# Side-chain swaps in a minibinder against a DUF2262 protein

The surface this binder covered was a patch of helices, strands and connecting loops on a DUF2262 domain-containing protein from an Acidobacteriota bacterium. The binder was a 94-residue helical miniprotein. All structures and outcomes here were computed, and none came from experiment.

Target sequence: MTRTTLKDKIYGQMFWEEWDEGEAYWYAPMEGDGGERFELLIRADSALDFLMVAATHSTYKRLLENIKSICDETVREVLENSRSLFKKKRQRDSAAETINKNLQLFSIKIYQDLSAEINFAGRDEEDAEEVFYALIDADGNLTEAGLSEL

Starting binder: SAAAQRAEARALQRRFKPIYRAVMRRLKRRADDDDTEETRRLAREARQILSAFYVLLLLVELSDDDDDGDDRRREFLRTMRELLEQLERLARRV

Predicted structure:
């Protein structure tokens, strides 16, 4: 069967993907300015909701402009929640720097309310099983950061 | 050696993952039946253990091969073993 597709001026060729449990997304493989590859997923209730894709453009641009800051905040939040591992701030900062250098953007998921989930994975992980995740609200604020299994 | 330490970290991870997955499956089922504060607290505890464990795994993998790195990896591995024991204890409570 032919995949439902959409051509977007910012994201390029997008594909409609339906997941179990009624979850569905417009999907695009993306490439950043440095050549890094990641997945973009835009939550929508129906493929007919193609206006949702254009509605995300401003949010997407802001997320990418701030992606390095978001990654740093995510790692630091995870380390703050693991304070028993490192008693000194200097030790936490050193660990954060080491981890940050070795993470890359894995995926961006934008929801209908323009909040987002961003996932970072280790640079050499083709089949990432654990990610550093960040939840960003519609105003661009980090609301949650952590580690999870995909 | 750094190679031996990294191998031990991966071995610990192989033991950790199935236990963690089993714990989270049981907690999800309990939450689907009756979403209580106790169940949420146990889930937070499990995620905190995972978070600490994975941070240490990454640092063992990413640390330099010098003498300072060897001492740090030794300490990280000790903590990873403790976290695995904590997870095992949590699994018995779930």
């Amino acid at each position: 069967m032919t995949r439902t597709t959409l051509k977007d001026k910012i994201y390029g060729q997008m594909f409609w993907e339906e997941w179990d449990e009624g979850e569905a997304y417009w999907y695009a493989p993306m490439e950043g300015d440095g050549g890094e590859r990641f997945e973009l997923l835009i939550r929508a209730d129906s493929a007919l909701d193609f206006l949702m894709v254009a509605a995300t453009h401003s949010t997407y641009k802001r997320l990418l402009e701030n992606i390095k800051s978001i990654c740093d905040e995510t790692v630091r939040e995870v380390l703050e929640n693991s304070r028993s591992l490192f008693k000194k701030k200097r030790q936490r900062d050193s660990a954060a720097e080491t981890i940050n250098k070795n993470l890359q953007l894995f995926s961006i998921k934008i929801y209908q309310d323009l909040s987002a989930e961003i996932n970072f994975a280790g640079r050499d992980e083709e089949d990432a099983e654990e990610v550093f995740y960040a939840l960003i609200d519609a105003d661009g604020n980090l609301t949650e950061a952590g580690l999870s299994e995909l | 050696s750094a190679a031996a330490q990294r191998a031990e970290a991966r071995a610990l991870q192989r033991r950790f993952k199935p236990i963690y997955r089993a714990v989270m499956r049981r907690l999800k089922r309990r939450a689907d039946d009756d979403d209580t504060e106790e169940t949420r607290r146990l889930a937070r505890e499990a995620r905190q253990i995972l978070s600490a464990f994975y941070v240490l795994l990454l640092l063992v993998e990413l640390s330099d091969d010098d003498d300072d790195g060897d001492d740090r990896r030794r300490e990280f591995l000790r903590t990873m073993r403790e976290l695995l024991e904590q997870l095992e204890r949590l699994a018995r409570r779930v």

At the start, binder helix 1 faced the target's acidic E129, E130 and E149, while helix 2 lay across target L79, L85, F86, F132 and L147. Each variant was built on the current lead and compared with it.

## Q13H

Q13H was predicted to bind more tightly than the starting design. In helix 1, glutamine had only grazed target E130, whereas histidine hydrogen-bonded to it. The ring probably placed a donor better, although binder K17 lost its salt bridge to the same carboxylate. The swap was kept.

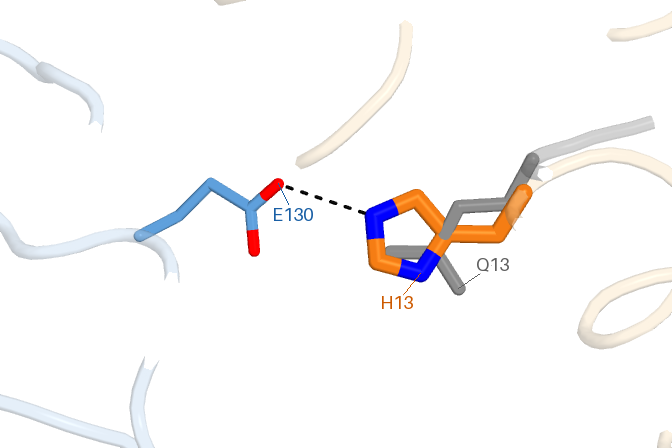
Q13H beside target E130, with the old side chain gray, the new one orange and target residues blue. In every panel, a dashed line is a polar contact in that particular model; the text counts only contacts that most of the models share.

## L50F

The binder bearing L50F engaged the target more tightly than the current lead in the model. On helix 2, leucine had rested against target S148; phenylalanine also reached E130, L147 and E149. Its broader face plausibly covered more surface, outweighing binder Y54's lost contact with target F132. This swap also carried forward.

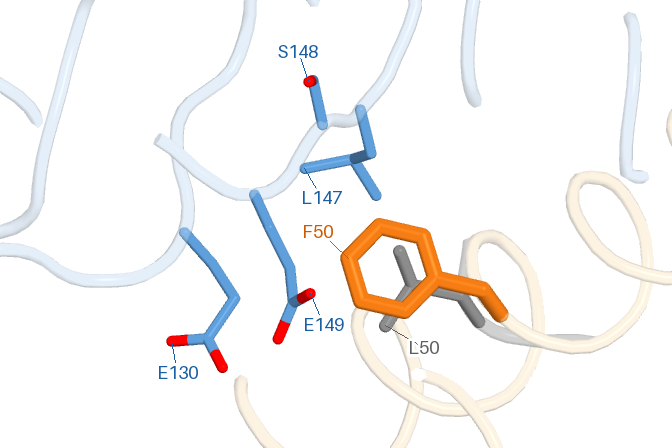
L50F with target E130, L147, S148 and E149.

## R21F

With R21F, predicted affinity slipped. This helix 1 arginine had formed salt bridges with target E129 and E149, while phenylalanine made no lasting contact. Removing a positive charge beside those carboxylates was the likely cost, and R21 stayed.

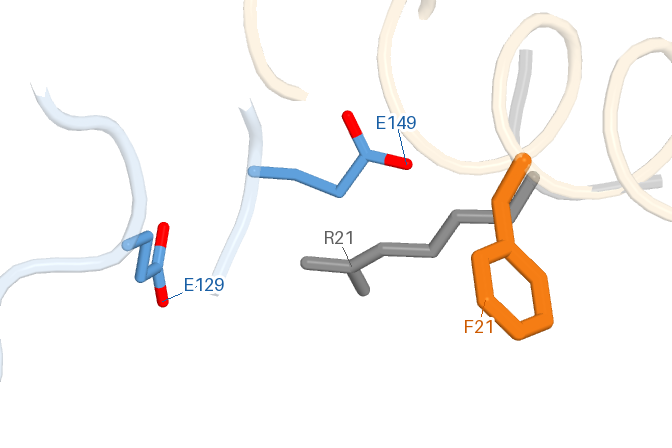
R21F with target E129 and E149.

## R72E

R72E came out probably indistinguishable from the current lead. Neither side chain at this helix 3 position held a steady target contact, which may explain why even reversing the charge mattered so little. It was not kept.

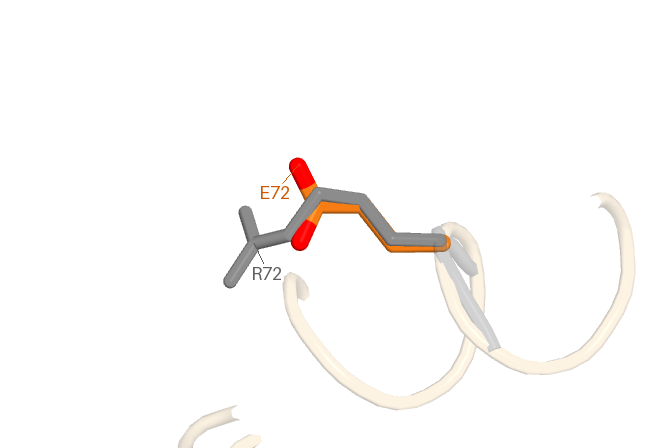
R72E, with no target residue near enough to draw.

## H13W, K17R, F50L and L56N

The binder bearing H13W, K17R, F50L and L56N was predicted to bind far less tightly. Binder R17 bridged to target E129, E130 and E149, but W13 replaced the hydrogen bond to E130 with simple packing, L50 retained only target L147, and N56 scarcely reached target L85. Undoing both earlier gains probably hurt, though no swap was isolated. The set was dropped.

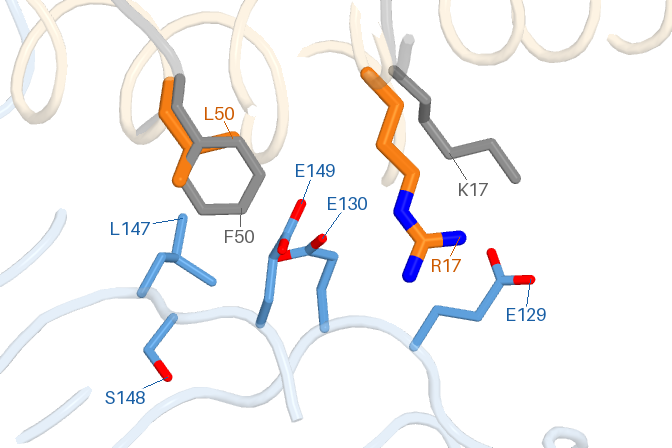
F50L and K17R with target E129, E130, L147, S148 and E149.

## S51I

With S51I, computed affinity fell. Both side chains at this helix 2 position touched target L147, so the extra hydrocarbon gained no new partner, while binder V55 lost contact with target F86. A branched residue may have crowded the helix's seating. Serine stayed.

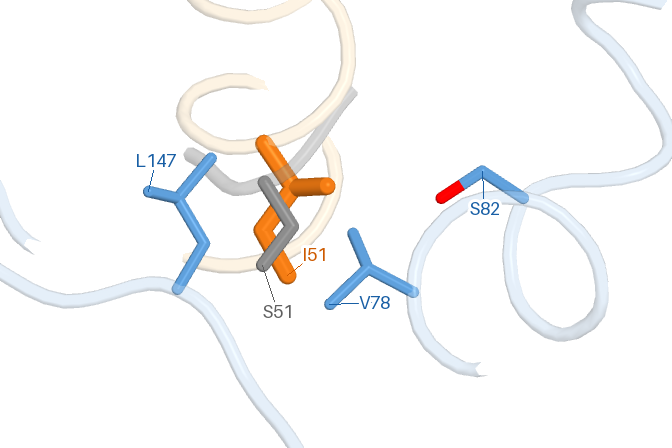
S51I with target V78, S82 and L147.

## K17R, A52E, L56A and G69A

The combination of K17R, A52E, L56A and G69A was probably tighter than the current lead. Binder K17 had bridged only to target E129; arginine, with its broader charged group, also reached E130. On helix 2, E52 lay against target S82 where alanine had touched L85, and A56 largely gave up leucine's contact with L85. A69, in helix 3, stayed clear of the target.

Elsewhere, binder Q48 gained a hydrogen bond to the target's N81 backbone, binder T79 met target L85, and binder L62 reached target I99, while some other packing was lost. This suggested a small reseating, but no single swap could be credited. The whole set became the current lead.

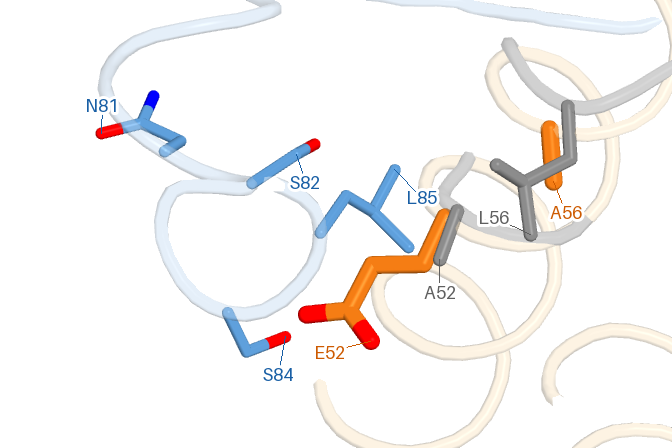
A52E and L56A with target N81, S82, S84 and L85.

## F76L

The binder bearing F76L was expected to hold about as tightly as the current lead. The helix 3 phenylalanine had only brushed target L85 and F86, so leucine's loss of those contacts probably cost little. The lead was unchanged.

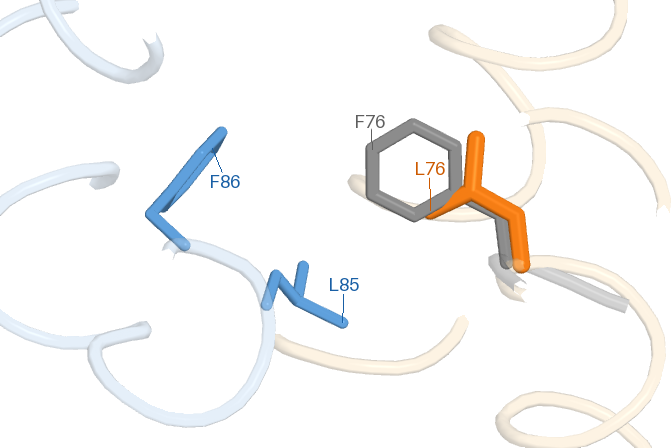
F76L with target L85 and F86.

## R17P, R21Y, S51D and Y54F

With R17P, R21Y, S51D and Y54F together, predicted affinity dropped sharply. Proline lost arginine's salt bridges to target E129 and E130 and may have distorted helix 1. Binder Y21 and F54 kept their predecessors' packing, and D51 pressed on target L147. Removing positive charges and adding a negative one near an acidic patch was a plausible cause. None was kept.

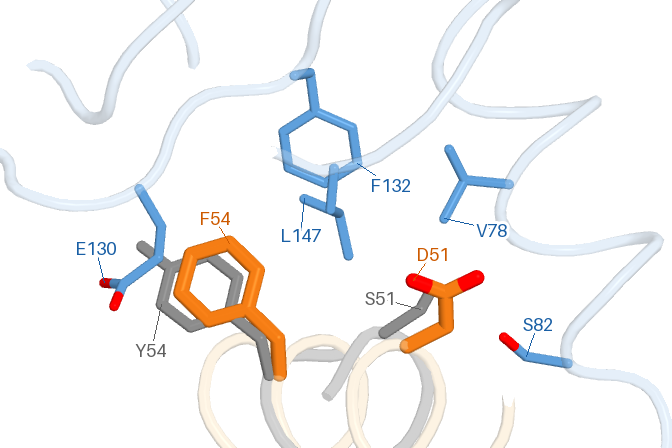
Y54F and S51D with target V78, S82, E130, F132 and L147.

## F50I, S51H, E52S and A56G

The set F50I, S51H, E52S and A56G was probably far looser than the current lead. Binder I50 kept none of phenylalanine's contacts, and the hydrogen bonds from binder H13 and Q48 disappeared. H51 bonded to the target's L147 backbone, apparently without compensating. S52 and G56 changed contacts little, though glycine tends to weaken helices. The set was discarded.

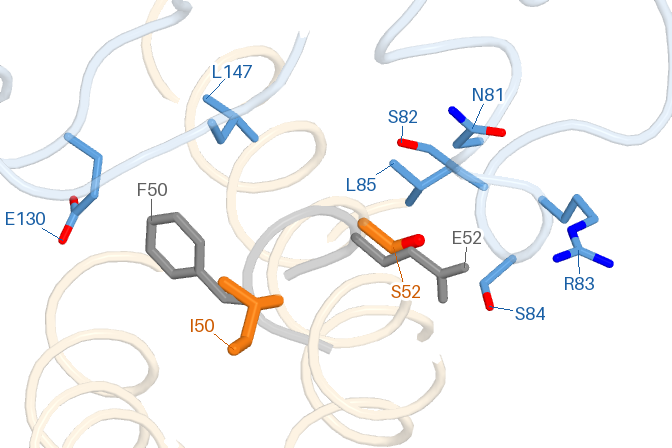
E52S and F50I with target N81, S82, R83, S84, L85, E130 and L147.

## T79A

The binder bearing T79A matched the current lead in predicted binding, more or less. Alanine loosened this helix 3 contact with target L85, while binder F76 settled against target F86, perhaps offsetting the loss. Threonine was retained.

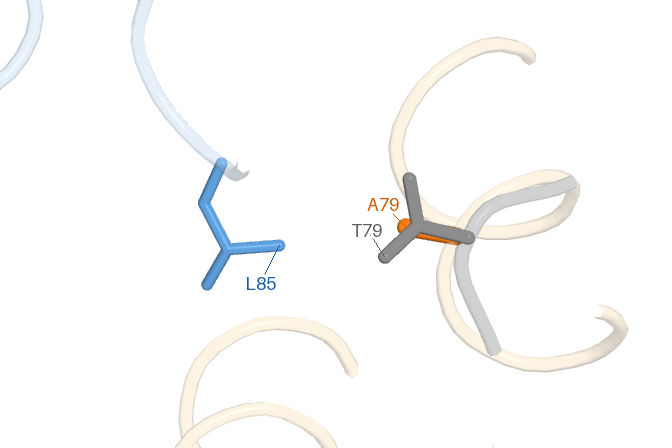
T79A beside target L85.

## F50Y, E52L, Y54Q and V55R

With F50Y, E52L, Y54Q and V55R, predicted affinity plunged. The complex could not be modelled reliably, so there were no new contacts to interpret. Binder V55 had nestled against target L79 and L85, a greasy spot likely to disfavor a long, charged arginine, but that remained a guess. The lead stood.

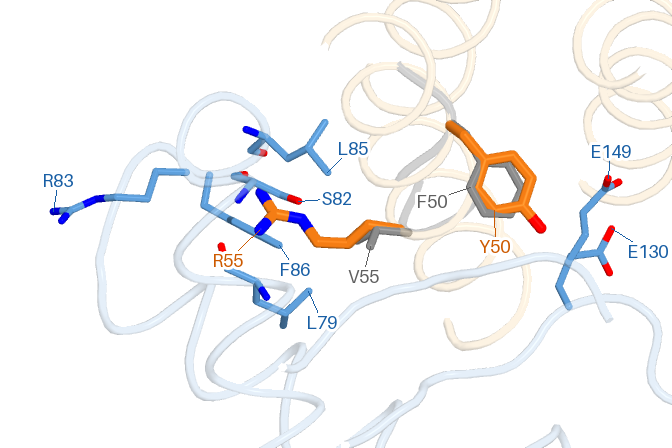
V55R and F50Y laid onto the earlier design's pose, with target L79, S82, R83, L85, F86, E130 and E149.

## S51F, Y54K, A56F and L59F

The variant with S51F, Y54K, A56F and L59F was probably far looser too, and its placement on the target was uncertain. Binder L59 had fitted against target F86, A95 and I99, while S51 and A56 had only skimmed the surface. Several new rings on helix 2 may have overfilled the interface. Nothing carried forward.

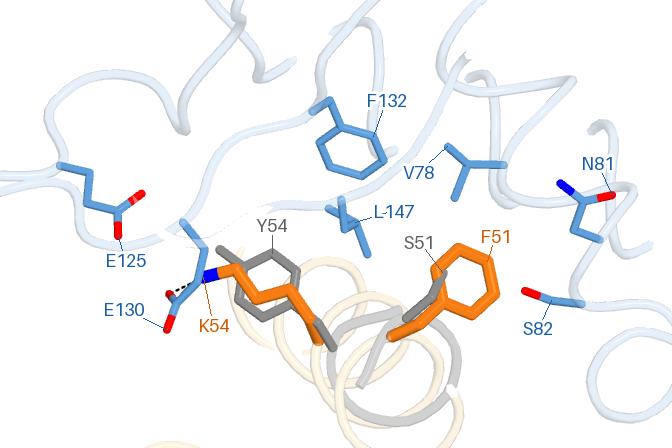
Y54K and S51F with target V78, N81, S82, E125, E130, F132 and L147.

## Y54R

The binder bearing Y54R engaged the target about as tightly as the current lead in the model. Arginine preserved tyrosine's packing on target E130 and L147 and added salt bridges to E125 and E130. Those brought no clear gain, possibly because pairing charges means stripping away their water. Tyrosine stayed.

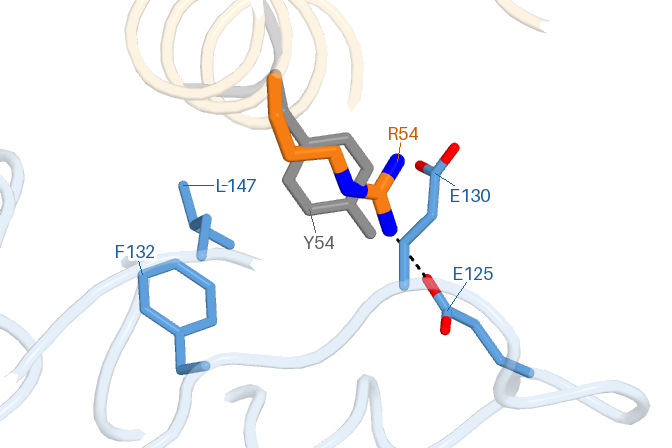
Y54R with target E125, E130, F132 and L147.

## Y20R, F50W, S51V and L59Y

With Y20R, F50W, S51V and L59Y, computed affinity fell steeply. Binder R20 gained salt bridges to target E130 and E149, and V51 touched L147, but W50 lost E149. Binder Y59 lost leucine's hydrophobic contacts, and nearby L62 came away from target T98 and I99. Disruption of that end of helix 2 probably contributed. The set was dropped.

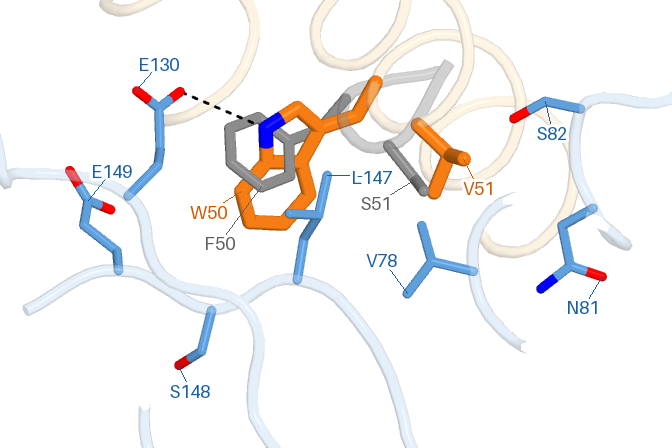
F50W and S51V with target V78, N81, S82, E130, L147, S148 and E149.

## F50Y, Y54D, L59M and L62M

The combination F50Y, Y54D, L59M and L62M was probably far looser than the current lead. Binder D54 put a negative charge beside target E130, making repulsion a likely contributor. Y50 lost E130, and binder Y20 and R21 left target E149. The methionines preserved most of the leucines' packing, losing only target T98. The lead held.

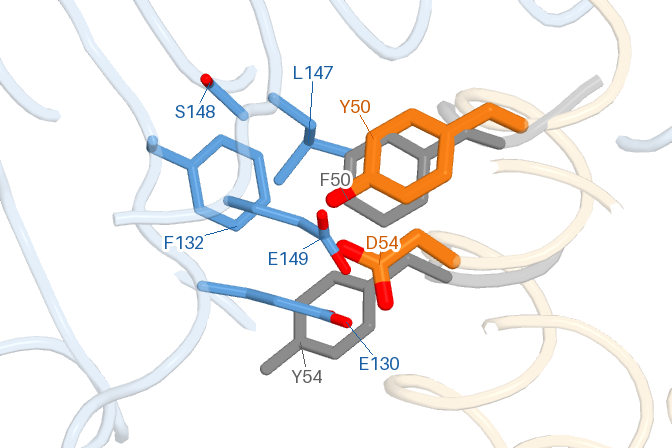
F50Y and Y54D with target E130, F132, L147, S148 and E149.

## E75I

The binder bearing E75I was predicted to bind about as tightly as the current lead. This helix 3 glutamate had only a glancing contact with target K87, so there was apparently little for isoleucine to lose. It was not adopted.

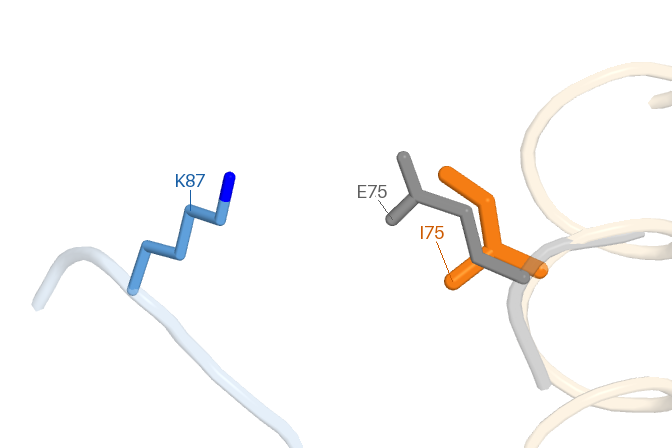
E75I near target K87.

## Y54T

With Y54T, predicted affinity was roughly preserved. Threonine still lay against target E130 and L147, although binder R17 lost its salt bridge to E130. As with Y54R, this suggested that the ring was dispensable. The lead was unchanged.

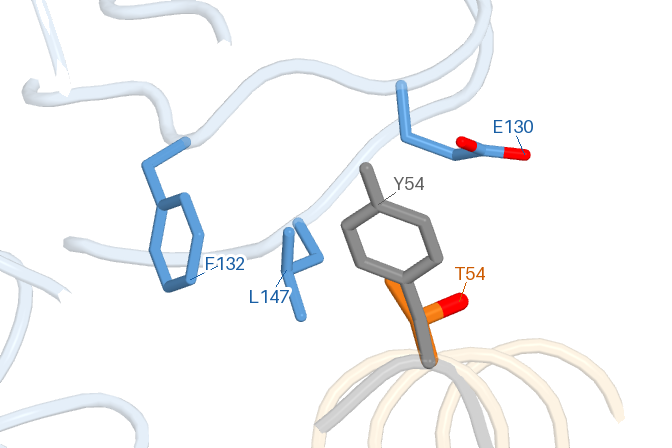
Y54T with target E130, F132 and L147.

## What this target wants

The best design carried Q13H, L50F, K17R, A52E, L56A and G69A. It had a confidently modelled interface and was predicted to bind far better than the start.

Final binder: SAAAQRAEARALHRRFRPIYRAVMRRLKRRADDDDTEETRRLAREARQIFSEFYVALLLVELSDDDDDADDRRREFLRTMRELLEQLERLARRV

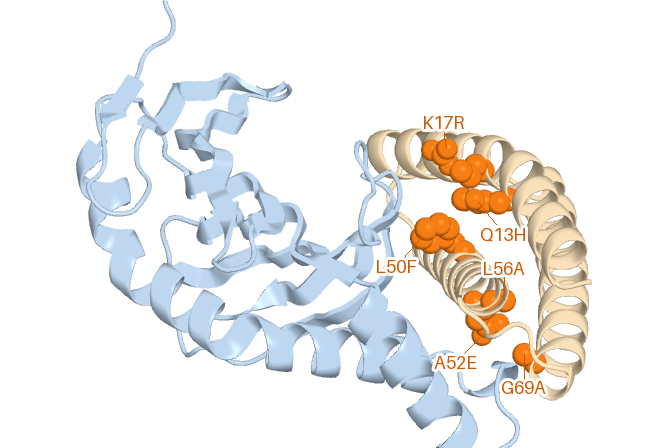
The final complex, with the target pale blue, the binder pale orange and side chains that differ from the start as orange spheres.

The predictions favored hydrogen-bond donors and positive charge on helix 1, facing target E129, E130 and E149: histidine at binder position 13, a basic residue at 17 and arginine at 21. On helix 2, they favored phenylalanine at 50, spread across target E130 and L147 to E149, with a small serine beside it at 51. Binder V55, L58, L59 and L62 supplied aliphatic packing on the target's hydrophobic surface, though none was tested alone.

Binder position 54 accepted tyrosine, arginine or threonine, and single swaps in helix 3 mattered little. The predictions argued against replacing R21 with phenylalanine or S51 with isoleucine. More tentatively, since these came only in combinations, they disfavored acid near target E130, proline in helix 1, charge at binder position 55 and aromatic bulk at 59.